A binding site made of helices and loops, with charged and amide side chains lying close to oily ones, poses a problem of chemical matching. A binder has to cover hydrophobic surface without burying polar groups that have no partner. Here the target was a heme/hemin ABC transporter substrate-binding protein from Vibrio, possibly a single domain of it, and the binder was a 122-residue nanobody.

Target sequence: ARKAQAESLKQDVQAQVQALNANQPNQAKKKKVLFLLIHEGRPANVAGSQTTPDAIIQLAGGQNPAATQLSSYKPLSTEAMVEMQPDVILVSGRSYETLGGADAILKAMPLLAATPAGKNKDIITIDGHALVGGLGLKSLAEAKRLNALLYP

Starting nanobody: QVQLVESGGGLVQAGGSLRLSCAASGSFFIILQMGWYRQAPGKQRELVAVIRLNGGTKYADSVEGRSTISSDNAKNTVYLQLSSLKPEDTAVYYCNAHGLPLPRFTLSGGYWGQGTQVTVSS

Predicted starting complex, target first:
Amino acid sequence: ARKAQAESLKQDVQAQVQALNANQPNQAKKKKVLFLLIHEGRPANVAGSQTTPDAIIQLAGGQNPAATQLSSYKPLSTEAMVEMQPDVILVSGRSYETLGGADAILKAMPLLAATPAGKNKDIITIDGHALVGGLGLKSLAEAKRLNALLYP
Amino acid sequence: QVQLVESGGGLVQAGGSLRLSCAASGSFFIILQMGWYRQAPGKQRELVAVIRLNGGTKYADSVEGRSTISSDNAKNTVYLQLSSLKPEDTAVYYCNAHGLPLPRFTLSGGYWGQGTQVTVSS
């Protein structure tokens, strides 16, 4: 019974990944997405390659501009974020609430108004449980949700 | 279990070209990145080129301008086109895939092929 349930789960996960791969735009039309860890009084950290947020961004069909230069979580200046020109900024739901939402985040980091994400207030949350323990089923659910938000 | 099979290596004269292929197969997995590394005798393994699921690429300085990495995601296959080959390109070329084996969903260090020999004669 456990082996049959485990095999069924593997097949379901594989089908979800295949569906996400099929619902992705051409390279030139992929949205640029940054995941930020924002802390009071310190530079924000960005998620580079080999991080769970980067995996979610890729599965959702986004481009992570930080991943071409950085691996793991790294501090990144707001000026460098502006040069990356993100279309969407991702934060954890807990950080979003603690910081006071999109308007408060943009007040704290006003240079982001020079990016599409800042201009359109495209600051989107990721469920913190999707980030715990690596890529999991909640991570896949968040990738599906993000895919739908990026390409309605 | 993920398996990587390289092909396309061989003996080539300096100035020539080769196309290396790597096909990933086996157990269920999510591939986020594939790439090529090489190891010349007596040297450490070094990056040659990588390509991410989203199409982003990175090249080592030593091959930039003379190499192109590409992928066919439907076939889980990555290709490396090398041109203007030099004797210093002589090495064993290893395919690497970085991602997660299902169902664990934990980022891992990656998977490696057994390598394919490229020898560039003068």

All structures and binding effects were computed by a model, and none was measured. Residues are numbered sequentially along each chain, without an antibody numbering scheme. Each design was built on and compared with the baseline, the best design up to that point. The starting nanobody had no reliably modelled position on the target.

## Arg52 to Lys

The first design changed Arg52 to Lys in the binder's CDR2 loop, and it ranked lower. The edit kept the positive charge but gave up arginine's broad hydrogen-bonding tip. Neither version docked convincingly, so contacts could not explain the difference.

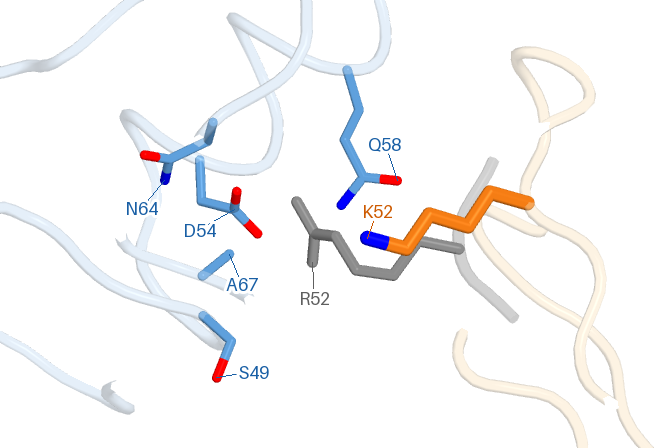
Arg52 to Lys, with the old side chain gray, the new one orange and target residues, including Asp54 and Gln58, blue. The close-ups each come from a single predicted structure, whose polar contacts are dashed; the text goes by what most predictions agree on, which may be fewer bonds.

## Leu32 to His, Leu100 to Gly

Pairing Leu32 to His in CDR1 with Leu100 to Gly in CDR3 was predicted to weaken binding. Two hydrophobic side chains went at once, and with the pose still unresolved, neither could be singled out.

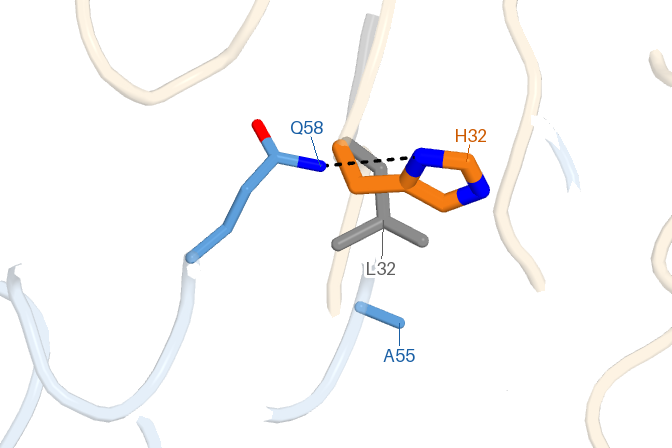
Leu32 to His beside target Ala55 and Gln58.

## His98 to Asp

With His98 to Asp in CDR3, predicted affinity was lower. A small acid replaced a ring, but again there was no dependable pose to interpret.

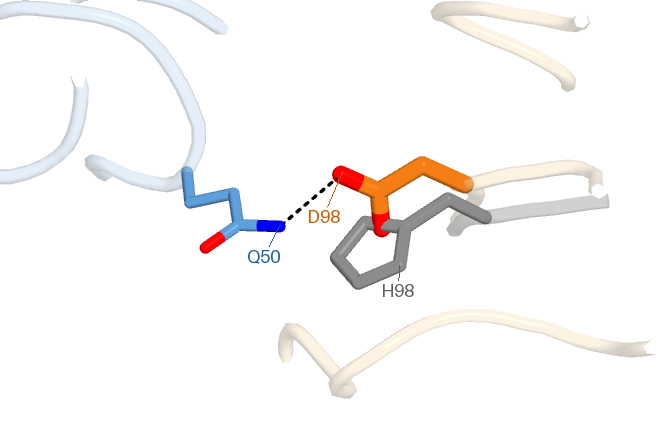
His98 to Asp near target Gln50.

## Phe28 to Asp

Changing Phe28 to Asp in CDR1 was predicted to strengthen binding greatly. The nanobody now had a defined pose, in which Asp28 rested against the target's helical Lys10 and formed a salt bridge with it. That charge pair, which phenylalanine could not make, plausibly helped anchor the loop. This design became the baseline.

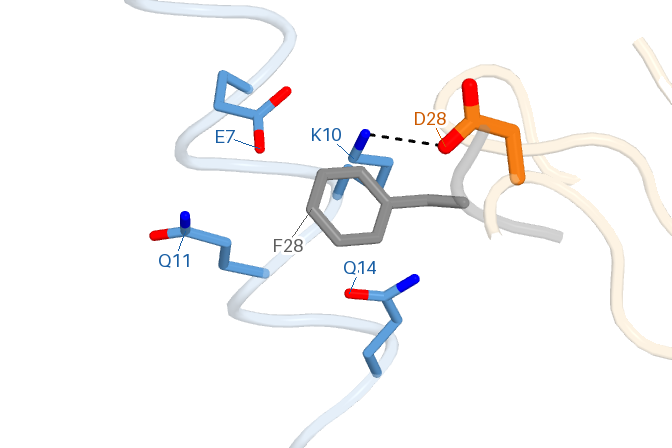
Phe28 to Asp with target Glu7, Lys10, Gln11 and Gln14.

## Ser27 to Tyr

Next door in CDR1, Ser27 to Tyr ranked lower. The backbone hydrogen bond to target Gln14 survived, but the ring added no contact. Over in CDR2, binder Asn54 stopped packing against target Lys30 and Gly61, suggesting a disturbance beyond the edited site.

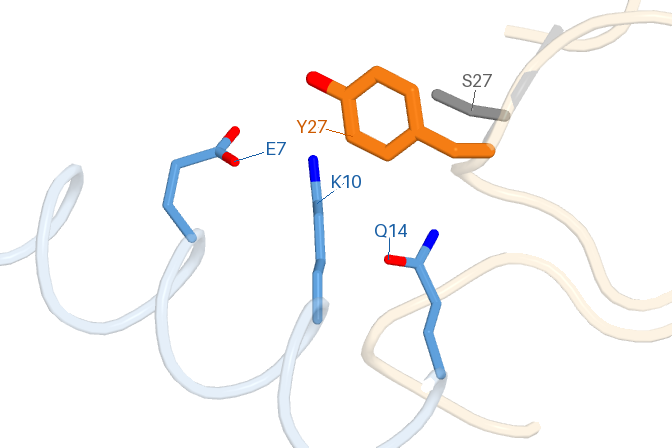
Ser27 to Tyr near target Glu7, Lys10 and Gln14.

## Pro103 to Tyr, Phe105 to Leu

Predicted affinity fell sharply when Pro103 to Tyr and Phe105 to Leu were combined in CDR3. Pro103 had sat against target Leu9 and Lys10, while Phe105 had covered a hydrophobic patch of Val13, Leu59, Leu135, Gly136 and Leu140.

The pose shifted. Tyr103 reached Val13 and Gly136 and hydrogen-bonded to the target backbone at Leu135 and Leu137, but Leu105 only grazed Gly133, and binder Asp28 lost its packing on Lys10. The new contacts apparently could not replace the old ones, though the two edits were not separated.

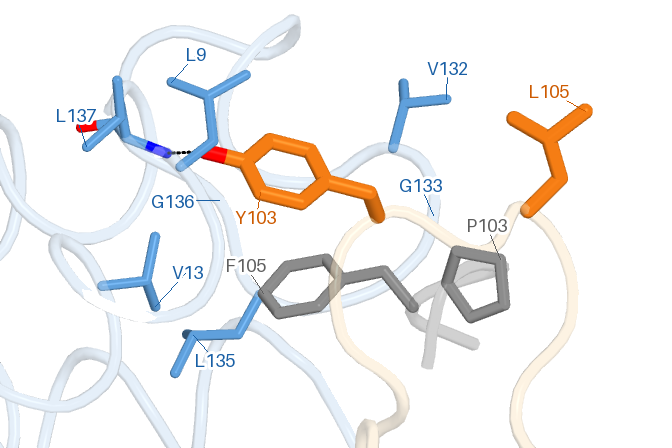
Pro103 to Tyr and Phe105 to Leu near target Leu9, Val13 and Leu135, with the old binder laid onto the new pose.

## Ser27 to Met

Ser27 to Met was predicted to weaken binding. The backbone bond to target Gln14 disappeared, and methionine found no lasting partner. Binder Leu53 and Asn54 also lost their packing on target Gln58 and Gly61, respectively.

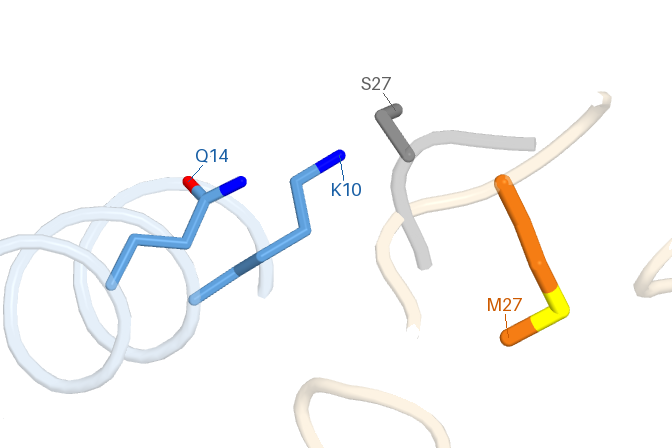
Ser27 to Met beside target Lys10 and Gln14.

## Thr57 to Ser, Leu102 to Val

A design with Thr57 to Ser in CDR2 and Leu102 to Val in CDR3 ranked lower. Position 57 only brushed target Thr68 either way. Val102 still met target Lys10 but exchanged Gln14 for Val13, and binder Leu53 and Asn54 lost packing contacts. Either shortened side chain could have been responsible.

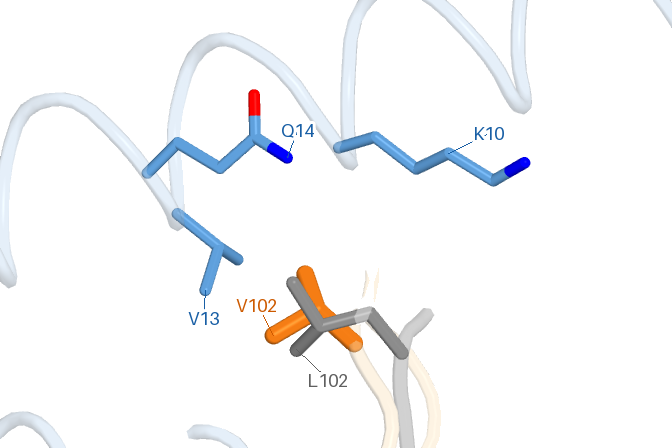
Leu102 to Val against target Lys10, Val13 and Gln14.

## Ser27 to Leu

Predicted affinity was lower with Ser27 to Leu. The backbone bond to target Gln14 held, and binder Arg52 gained contact with target Gln58, but binder Asn54 lost its hydrogen bonds to Gln58 and Gln63 and its packing on Gly61. All three larger replacements for Ser27 had cost CDR2 contacts, so the small serine may have let both loops settle together.

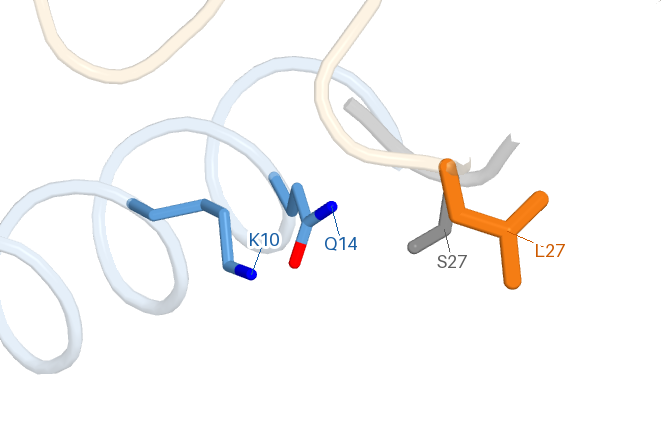
Ser27 to Leu next to target Lys10 and Gln14.

## Leu32 to Val, Leu100 to Phe

Together, Leu32 to Val and Leu100 to Phe ranked far lower. Leu32 had lain against target Ala55 and Gln58, and Leu100 against Leu59 and Leu135. The edited binder no longer docked reliably. Both replacements were hydrophobic, which suggests that shape mattered at one or both positions.

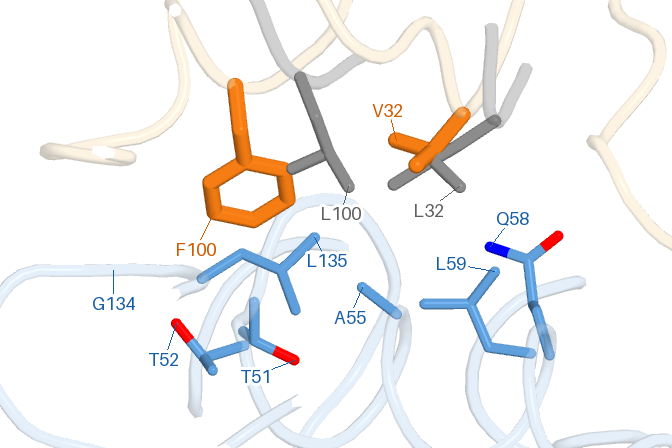
Leu32 to Val and Leu100 to Phe near target Ala55, Gln58, Leu59 and Leu135.

## Leu32 to Asp

On its own, Leu32 to Asp was predicted to weaken binding severely, and the defined pose vanished. Leucine's contact with target Ala55 and Gln58 probably called for a nonpolar side chain. A carboxylate is costly to bury, and the target's nearby Asp54 may have repelled it.

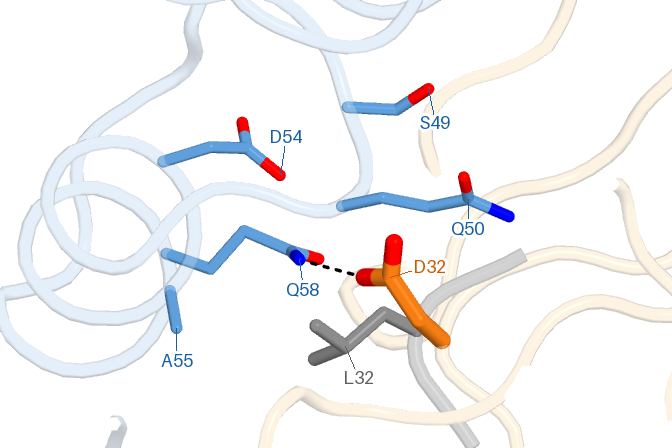
Leu32 to Asp near target Asp54, Ala55 and Gln58.

## Asn54 to Gln

Changing the binder's Asn54 to Gln in CDR2 raised predicted affinity. Asparagine had hydrogen-bonded to target Lys30, Gln58, Gly62 and Gln63. Glutamine gave up the Gly62 bond but added one to Gln24, while its backbone bonded to Gln27 and Gln58. Binder Leu32 also gained a backbone bond to Gln58.

One extra methylene seemingly let the same amide chemistry reach further across this polar surface. The edit joined Asp28 in the baseline.

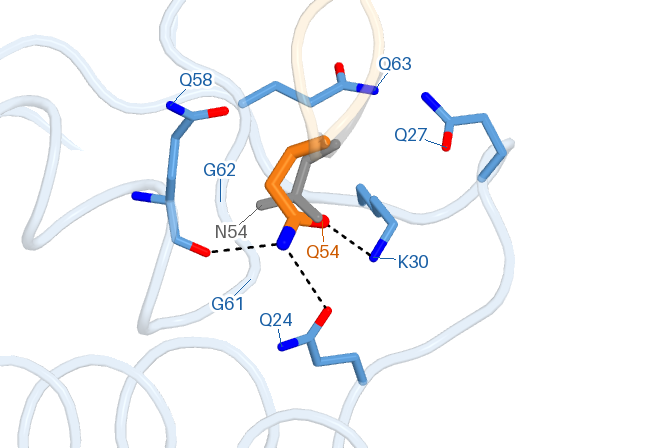
Asn54 to Gln among target Gln24, Gln27, Lys30, Gln58 and Gln63.

## Gln33 to His

Gln33 to His in CDR1 ranked lower. Glutamine had only skimmed target Ser49, and histidine made no persistent contact. However, binder Leu32, Leu53 and Gln54 all lost backbone hydrogen bonds to target Gln58, so Gln33 may have helped position its neighbors.

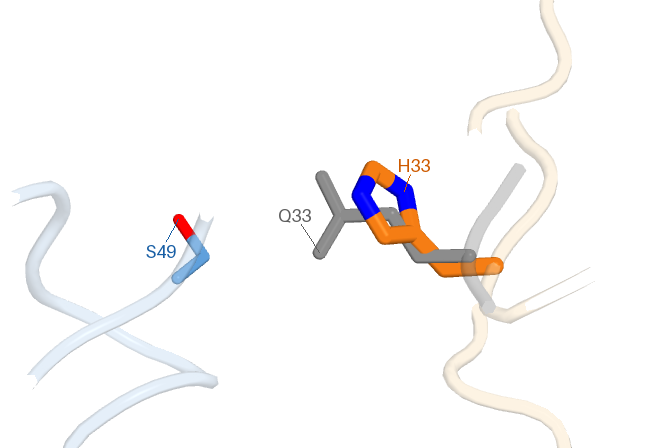
Gln33 to His near target Ser49.

## Gly56 to His

With Gly56 to His in CDR2, predicted affinity was much lower. Histidine packed against target Thr68, which glycine had hardly reached, but binder Gln54 lost its bond to Gln24, its backbone bond to Gln58 and its packing on Gln63. The rigid ring may have nudged the loop out of register.

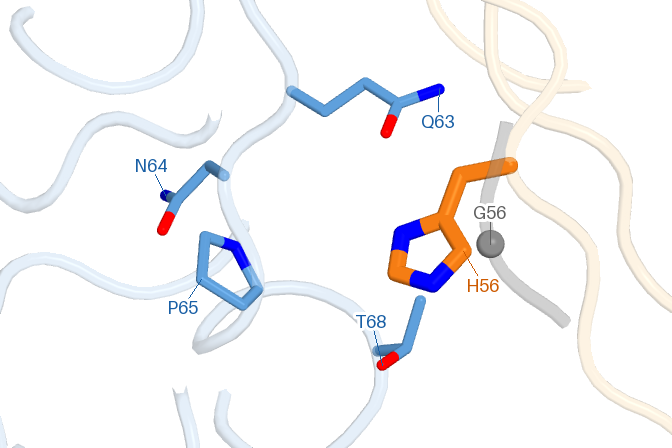
Gly56 to His beside target Gln63, Asn64, Pro65 and Thr68.

## Gly56 to Gln, Phe105 to Ile

The combination of Gly56 to Gln and Phe105 to Ile was predicted to strengthen binding. Gln56 lay against target Gln63 and Thr68 and hydrogen-bonded to the backbone of Asn64, so this position had room for a flexible amide. Ile105 kept Gly136 and Leu140, and touched Leu135 in place of Val13 and Leu59. Binder Arg52 traded target Thr68 for Gln58, and Gln54 stopped packing on Gln63. Neither edit was tested alone, and both entered the baseline.

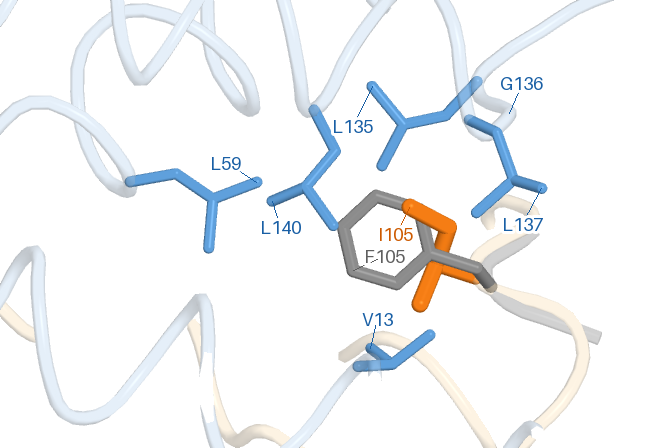
Phe105 to Ile with target Val13, Leu59, Leu135, Gly136 and Leu140.

## Arg52 to Ile

Arg52 to Ile ranked far lower and left no reliable pose. Arginine had formed a salt bridge with target Asp54 and packed against Gln58 and Ala67. Isoleucine offered neither the charge nor the reach. Since lysine had also ranked lower, albeit in an undocked design, arginine's particular shape may have mattered too.

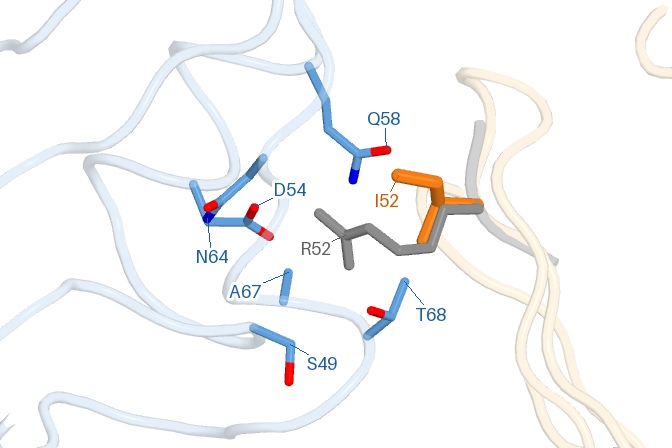
Arg52 to Ile near target Asp54, Gln58 and Ala67, with the variant laid onto the earlier design's pose.

## What the target favors

The best design carried Phe28 to Asp, Asn54 to Gln, Gly56 to Gln and Phe105 to Ile. It ranked far above the start and had a confidently modelled interface.

Final nanobody: QVQLVESGGGLVQAGGSLRLSCAASGSDFIILQMGWYRQAPGKQRELVAVIRLQGQTKYADSVEGRSTISSDNAKNTVYLQLSSLKPEDTAVYYCNAHGLPLPRITLSGGYWGQGTQVTVSS

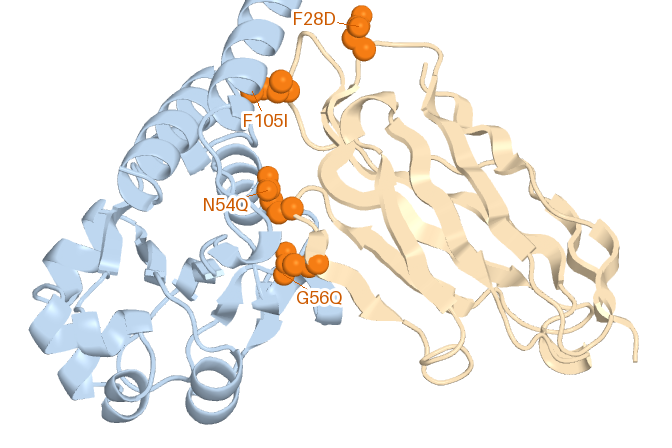
The final complex, with the target pale blue, the binder pale orange and side chains that differ from the start as orange spheres.

The predictions favor two charge pairs: binder Asp28 with target Lys10, and binder Arg52 with target Asp54. In CDR2 they favor flexible amides, with Gln54 bonding to target Gln24, Lys30 and Gln58, and Gln56 reaching the Asn64 backbone.

Nonpolar side chains carry much of the rest. Binder Leu32 covers target Ala55 and Gln58, Leu100 and Ile105 cover the patch around Leu135, and Leu102 and Pro103 lie along the helix bearing Lys10. The evidence for these CDR3 residues is less direct, as it came from paired edits.

The predictions argue against larger residues at binder position 27, an acid at 32 or 98, histidine at 33 or 56, and replacing Arg52. They also discourage gaining a local contact at the expense of CDR2's hydrogen bonds around target Gln58.